Designing a minibinder against a Fur family regulator

The target was a Fur family transcriptional regulator from Actinomycetota, with this sequence: MSTRRDAVRQTLSESSGFRSAQDLYADLRADGSKIGLTTVYRALQALSDSGEIDVLRNDDGEAVYRACGTESHHHHLVCRVCGTAVEIEGPTVESWAAETGAKHGFTDVTHTVEVFGTCPRCSS

The binder started as: SSEPLRQLKRLLREGAEVNVYIEDDGIAIVVKKGREMMVFALNRETKEVLYVYVMEGNALVEVPVTEEEKRELKEELKKVIKENQ

Modelled complex:
């Protein structure tokens, strides 16, 4: 594992909520890192492939990332302004996806669901 | 899912947002419009294309490119760099 990949992982681990690659890059530069944006994208790809981070697409269509290497099946309620995230628990999305697939004869159904809003702090 | 060069040219014609980052370890060119996004990583000195990423689903995914595609992309991206300096 490269030192630059480790730096990206560590910086994500210190962040609260989901961050874009450009936000992460800015954080690394502010901490004195010389890592370039191309290296940040490559590290994020590697970390995503290994399951060490979560990725989702925000309302603007931008990929945002968070360090979360658990086996969690949680979905997130994400503030579109500051990126803070609340875990959403409940069985209904998985059941709904499976039932919908079965009704139409599909197998191996997967789903992606994220919920976006504006948190109380950002909406005041 | 067209070839990266065709997608790049289309996005540029459509007025995509372009950001160019020239850094010690390379050049990153980020092209965005709506839900579409491409990232090109280039060698800083030679401007050869190293990696191409395209937004697929919720993530930027590395797209394999042939050496010929890299040469074609390099020529188009050099124009992009000049226009964004």
């Amino acid at each position: 594992m490269s030192t630059r990949r480790d730096a990206v992982r560590q910086t994500l681990s210190e962040s609260s909520g989901f961050r874009s690659a450009q936000d992460l890059y800015a954080d690394l530069r502010a901490d004195g890192s010389k890592i370039g944006l191309t290296t940040v994208y490559r590290a994020l790809q590697a970390l995503s492939d290994s399951g060490e981070i979560d990725v989702l697409r925000n309302d603007d269509g931008e990929a945002v990332y968070r360090a979360c290497g658990t086996e969690s099946h949680h979905h997130h309620l994400v503030c579109r302004v500051c990126g803070t995230a609340v875990e959403i628990e409940g069985p209904t999305v998985e059941s709904w996806a499976a039932e919908t697939g079965a009704k139409h004869g599909f197998t191996d159904v997967t789903h992606t669901v994220e919920v976006f809003g504006t948190c109380p702090r950002c909406s005041s | 899912s067209s070839e990266p060069l065709r997608q790049l040219k289309r996005l540029l014609r459509e007025g995509a947002e372009v950001n160019v980052y020239i850094e010690d370890d390379g050049i990153a060119i980020v092209v965005k419009k709506g839900r579409e996004m491409m990232v090109f990583a280039l060698n800083r000195e030679t401007k050869e294309v190293l990696y191409v990423y395209v937004m697929e689903g919720n993530a930027l995914v590395e797209v394999p490119v042939t050496e010929e595609e890299k040469r074609e992309l390099k020529e188009e991206l050099k124009k992009v760099i000049k226009e964004n300096q």

Every structure and binding outcome here was computed, and none was measured.

In the Asp24→Glu variant, the binder's predicted hold on the target was essentially unchanged. The edit lengthened an acidic loop side chain, but neither version could be placed reliably on the target, so there were no contacts to compare. The starting design remained the incumbent.

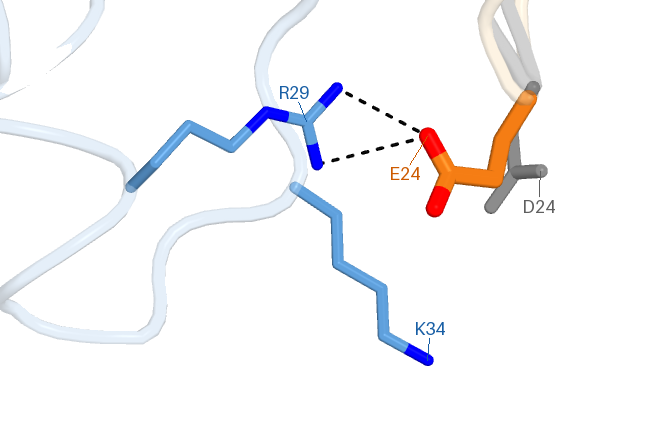
Asp24→Glu near target Arg29 and Lys34, with the old side chain gray, the new one orange and target residues blue. Here and below, any dashes link polar atoms that lie close in one sampled model; a bond that most other predictions lack is treated as absent in the text.

The Tyr51→Gln variant was predicted to associate more readily than the incumbent, and it took over. The binder now settled into a credible pose, although the new glutamine, on its fourth strand, made no consistent contact with the target. Removing the bulky ring may have helped indirectly.

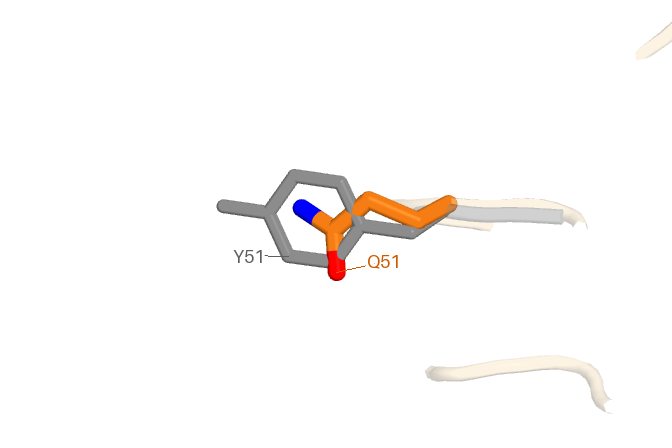
Tyr51→Gln, with the old binder laid onto the new pose and no target residue close enough to draw.

My read on Val30→Ile, from the prediction, was a probable loss in affinity. Valine on the second strand had rested against target Gln22, and isoleucine reached target Leu37 as well. The added methyl group may have crowded this pose, and valine stayed.

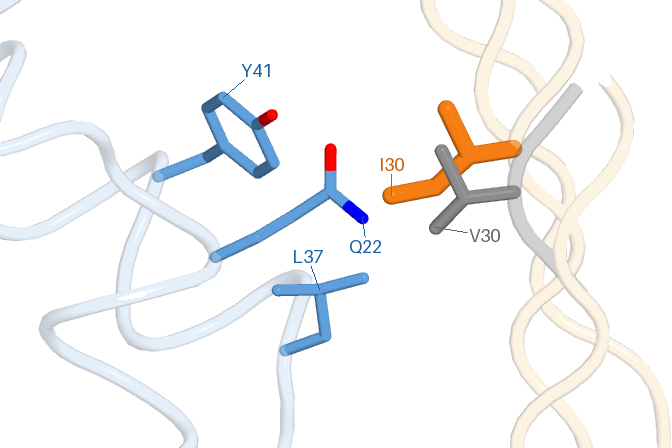
Val30→Ile with target Gln22, Leu37 and Tyr41.

When Glu23→Ile, Asn58→His and Leu60→Ser went into the binder together, predicted affinity fell sharply, and the pose became uncertain. The glutamate had hydrogen bonded to target Tyr25 and the backbone of target Leu37, which an isoleucine side chain cannot do. The asparagine had bonded to target Arg57, and the leucine had leaned on target Tyr41. Any of these changes could have mattered, and none was kept.

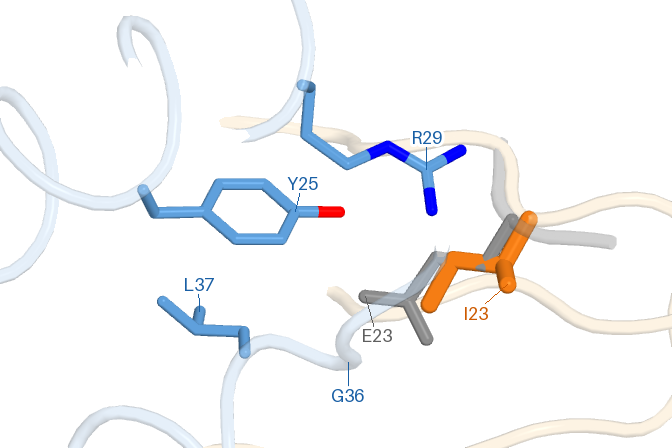
Glu23→Ile, with the variant laid onto the earlier pose beside target Tyr25, Arg29, Gly36 and Leu37.

Our model estimated that Gly34→Ser made no real difference to binding. With either residue, this loop position only grazed target Asp60, Gly61 and Glu62, so the hydroxyl apparently had little to do. The incumbent stood.

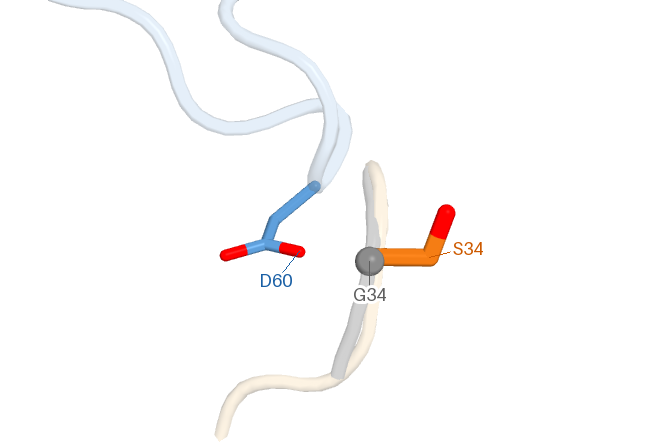
Gly34→Ser beside target Asp60.

In silico, the Glu23→Asp variant's affinity improved greatly, making it the incumbent. The shorter acid on the first strand kept its hydrogen bonds to target Tyr25 and the Leu37 backbone, but the pose shifted. Binder Asp25 gained a salt bridge to target Arg4 and a hydrogen bond to the target's Gly36 backbone. Meanwhile, binder Asn19 and Tyr21 lost their bonds to target Gln22, and binder Asp24 lost its salt bridge to target Lys34. The shorter reach plausibly drew the neighboring loop into a better position.

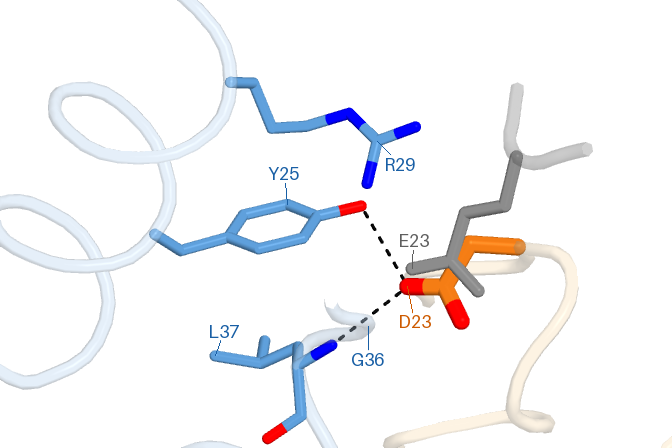
Glu23→Asp with target Tyr25, Arg29, Gly36 and Leu37.

In the variant combining Met55→Val, Ala59→Ile and Glu62→Asp, the binder's predicted hold was far weaker. On the fourth strand, valine still met target Arg57 but lost methionine's contact with target Ala63. On the fifth, isoleucine pressed closer to target Val55, while position 62 lost its backbone hydrogen bond to target Gln45. The backbone bond between binder Asn58 and target Arg57 also went. Lost reach may have hurt, but no edit was isolated, and all were dropped.

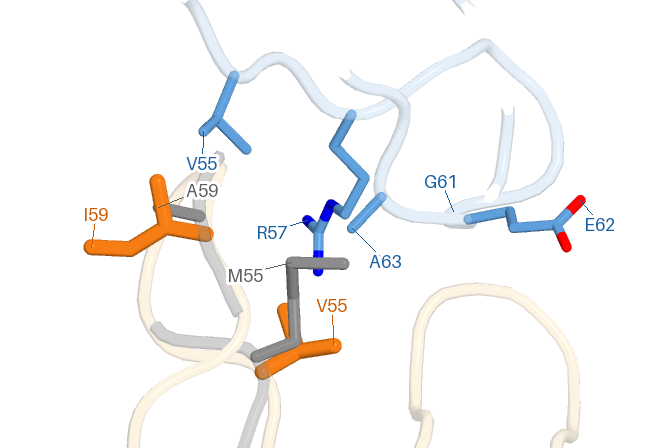
Met55→Val and Ala59→Ile with target Val55, Arg57, Gly61, Glu62 and Ala63.

The Met37→Phe variant was expected to associate about as readily as the incumbent, and was not kept. The ring, on the third strand, preserved methionine's contact with target Glu62 and added target Gly61. Binder Asn58 again lost its backbone bond to target Arg57, suggesting that this loss alone need not be costly.

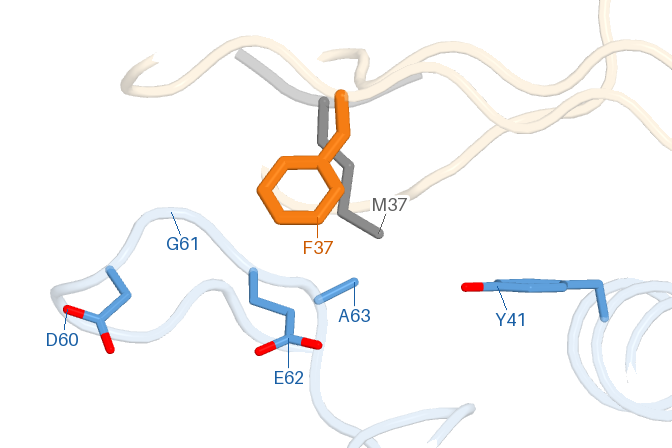
Met37→Phe with target Tyr41, Asp60, Gly61, Glu62 and Ala63.

I read the prediction for Tyr53→Phe as a large loss in affinity. This fourth-strand ring still lay against target Tyr41 and Gln45 and now also met target Arg42, to which binder Gln51 gained a hydrogen bond. The binder's Asn58 backbone bond disappeared, but the contacts did not really explain why removing a hydroxyl cost so much. Tyrosine stayed.

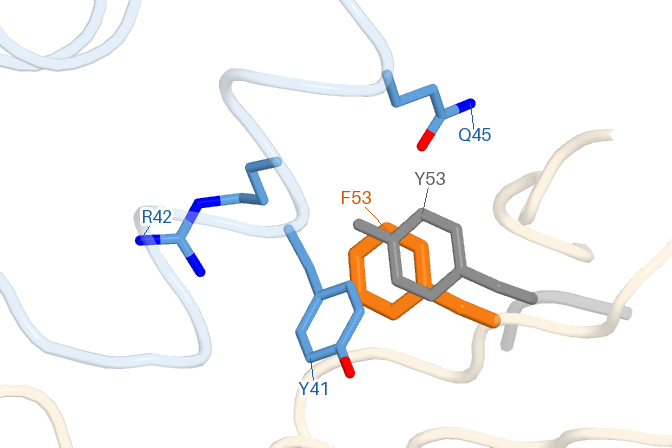
Tyr53→Phe with target Tyr41, Arg42 and Gln45.

When Pro4→Glu went into the binder, predicted affinity held. Neither residue, in the first helix, made lasting contact with the target, which probably explained the indifference. The edit was not carried forward.

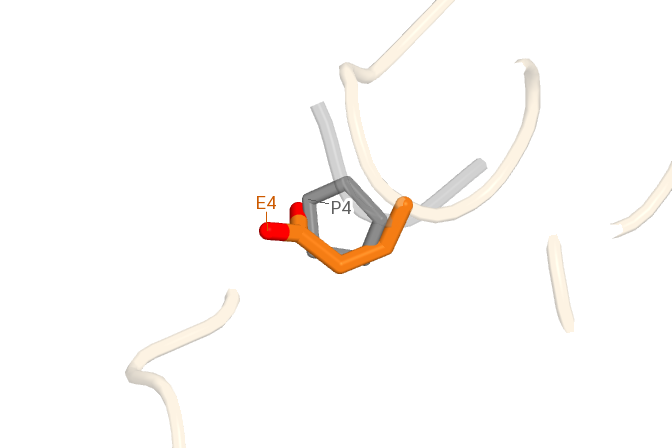
Pro4→Glu, with no target residue close enough to draw.

Our model estimated that Ala28→Gly greatly diminished binding. Alanine's methyl group, on the second strand, had nestled against target Leu37, whereas glycine merely brushed target Thr38. Binder Met37 and Tyr53 also lost contact with target Glu62 and Tyr41, respectively. Glycine probably both left a gap and loosened the strand, and alanine was retained.

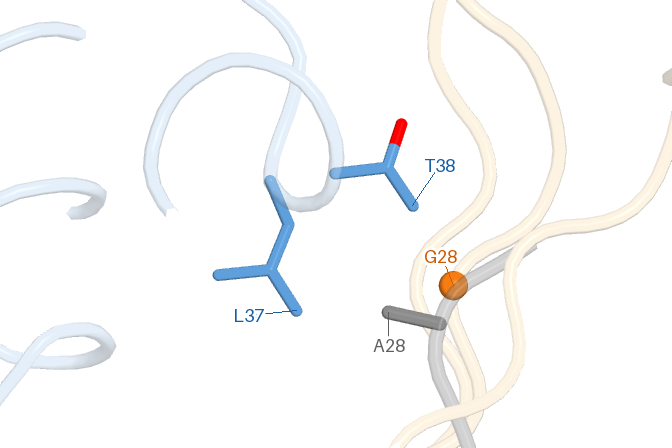
Ala28→Gly with target Leu37 and Thr38.

In silico, the variant carrying Asp24→Glu, Ala41→Leu and Leu50→Glu improved in affinity and became the incumbent. Where alanine on the third strand had touched only target Thr38, leucine also reached target Tyr41 and Arg42. The glutamates, at positions previously without steady partners, formed salt bridges: binder Glu24 with target Arg29, and binder Glu50, on the fourth strand, with target Arg42. Binder Gln51 also hydrogen bonded to that Arg42. Fuller packing and complementary charge both plausibly helped, but the credit belonged to the set.

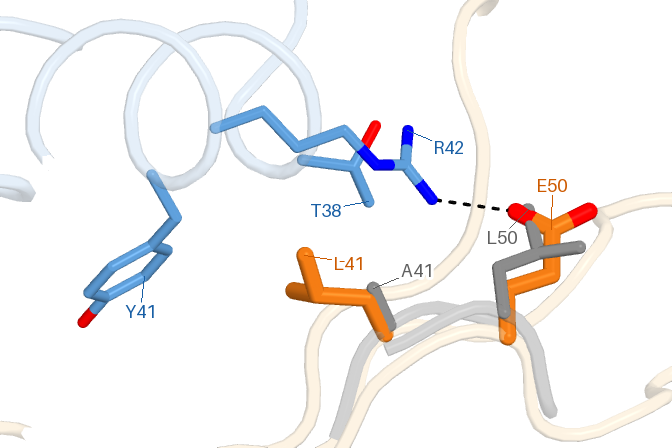
Ala41→Leu and Leu50→Glu with target Thr38, Tyr41 and Arg42.

In the Val30→Ile variant of this new incumbent, the binder's predicted hold was about the same, and valine stayed. Both side chains now lay against target Tyr41. The same edit had hurt when this position faced target Gln22, so its cost seemed to depend on the surroundings.

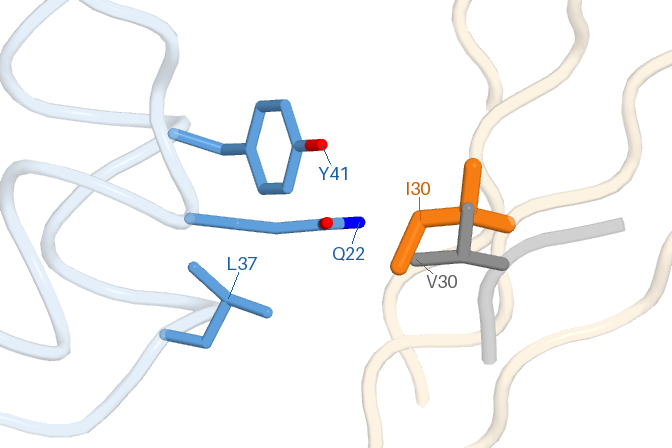
Val30→Ile with target Gln22, Leu37 and Tyr41.

The Leu41→Lys variant was predicted to associate far less readily, and was discarded. Lysine kept contact with target Thr38 but gave up leucine's packing against target Tyr41 and Arg42, and it put a positive charge beside that arginine. Despite some new contacts elsewhere, binder Glu24 and Asp25 lost their salt bridges. Repulsion and poorer packing probably unsettled the wider interface.

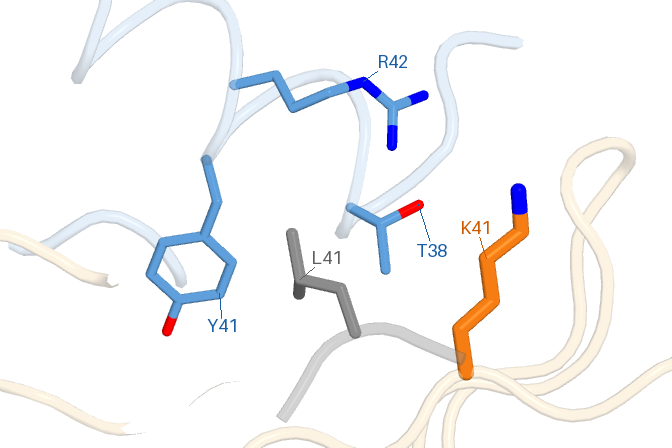
Leu41→Lys with target Thr38, Tyr41 and Arg42.

My read on Leu60→Arg was a steep drop in predicted affinity. Leucine on the fifth strand had sat against target Tyr41 and Ala63. Arginine kept the former, lost the latter and hydrogen bonded to target Tyr65, while binder Asn58 and Ala59 lost contacts nearby. The new bond apparently could not pay for placing a charge in a nonpolar spot, and leucine remained.

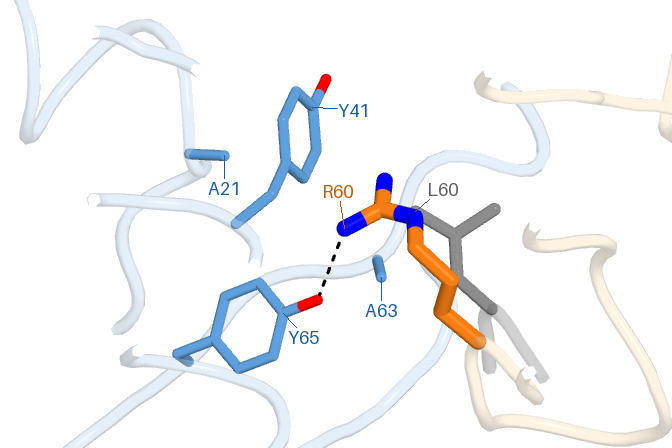
Leu60→Arg with target Ala21, Tyr41, Ala63 and Tyr65.

When Leu41→Val went into the binder, predicted affinity fell a long way, and the incumbent stood. Valine reached target Thr38 but fell short of target Tyr41 and Arg42. With no charge involved this time, the result suggested that leucine's reach mattered in itself.

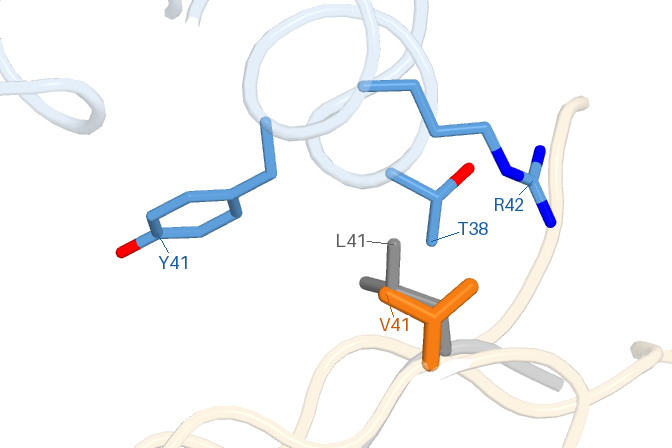
Leu41→Val with target Thr38, Tyr41 and Arg42.

Our model estimated that Glu24→Asp, Ile27→Thr and Leu60→Glu together severely diminished binding. The shorter loop acid lost its salt bridge to target Arg29, while threonine on the second strand, like isoleucine, only skimmed target Thr38. Binder Glu60 kept leucine's contacts and bonded to target Tyr65, but binder Val30 and Met37 lost their packing. The broken salt bridge and a partly buried charge were both plausible causes, and none of the edits was kept.

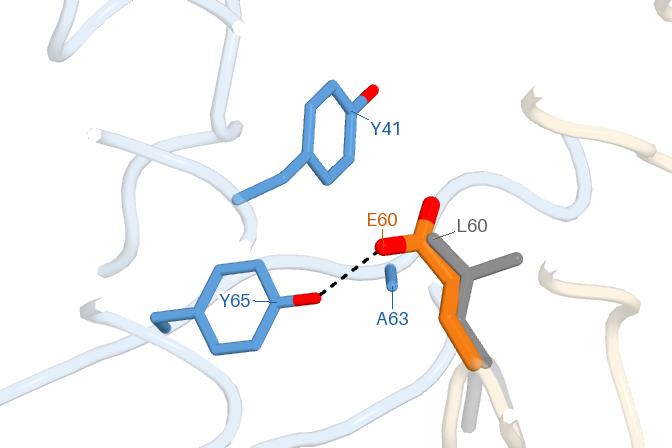
Leu60→Glu with target Tyr41, Ala63 and Tyr65.

In silico, the Val39→Ile variant's affinity declined relative to the incumbent. Either residue on the third strand met target Tyr41, but with isoleucine, binder Asn58 lost its backbone bond to target Arg57 and binder Ala59 left target Val55. The extra bulk may have nudged that edge away, and valine was retained.

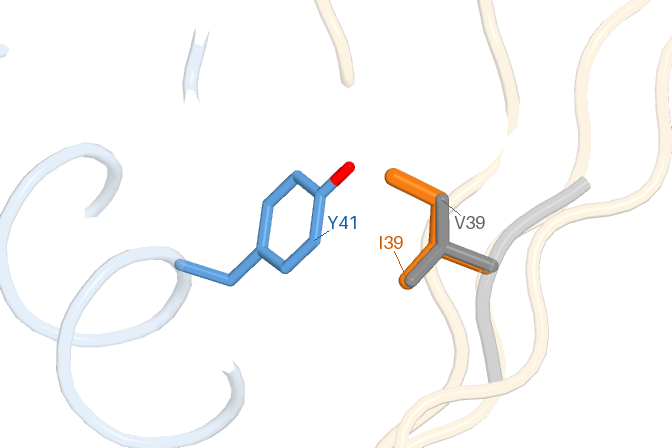
Val39→Ile beside target Tyr41.

In the Asp23→Asn variant, the binder's predicted hold was weaker. The neutral amide preserved the acid's contacts with target Tyr25, Gly36 and Leu37. However, binder Asp25 lost its packing against target Gly36 and its backbone bond to target Thr38, and binder Asn58 parted from target Leu56. The carboxylate may have helped position the adjoining loop, and aspartate stayed.

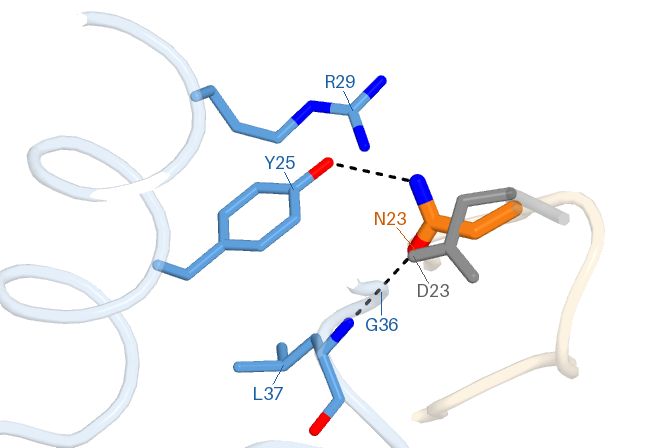
Asp23→Asn with target Tyr25, Arg29, Gly36 and Leu37.

The best design, predicted to bind far better than the start, carried Glu23→Asp, Asp24→Glu, Ala41→Leu, Leu50→Glu and Tyr51→Gln: SSEPLRQLKRLLREGAEVNVYIDEDGIAIVVKKGREMMVFLLNRETKEVEQVYVMEGNALVEVPVTEEEKRELKEELKKVIKENQ

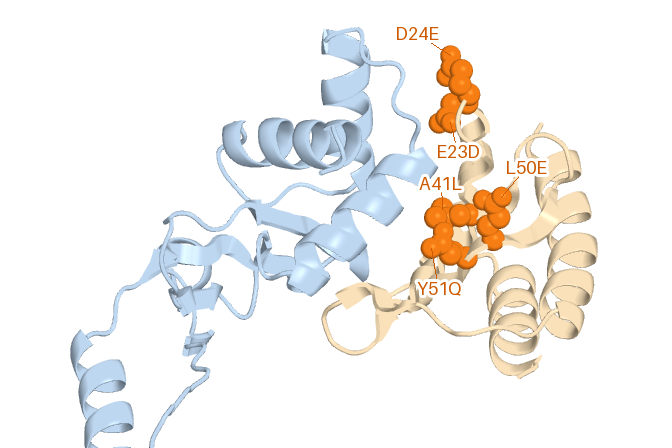
The whole final complex, with the target pale blue, the binder pale orange and side chains that differ from the start as orange spheres.

So what did this target want? The predictions favored acids of suitable length: a short Asp23 on the binder facing target Tyr25 and the Leu37 backbone, with binder Glu24, Asp25 and Glu50 paired to target Arg29, Arg4 and Arg42, respectively. They also favored closely fitted nonpolar side chains, with binder Ala28 against target Leu37 and binder Val39, Leu41 and Leu60 around target Tyr41. On the binder's fourth strand, they preferred glutamine at 51 and tyrosine at 53, while binder Met55 and Asn58 lay along target Arg57.

The predictions argued against a positive charge or a shorter side chain at binder position 41, a charge at 60, glycine at 28, extra bulk at 39 and phenylalanine at 53. The edits at binder positions 4, 34 and 37 mattered little. An added contact was no guarantee of better predicted binding, which seemed to depend on each side chain fitting without dislodging its neighbors.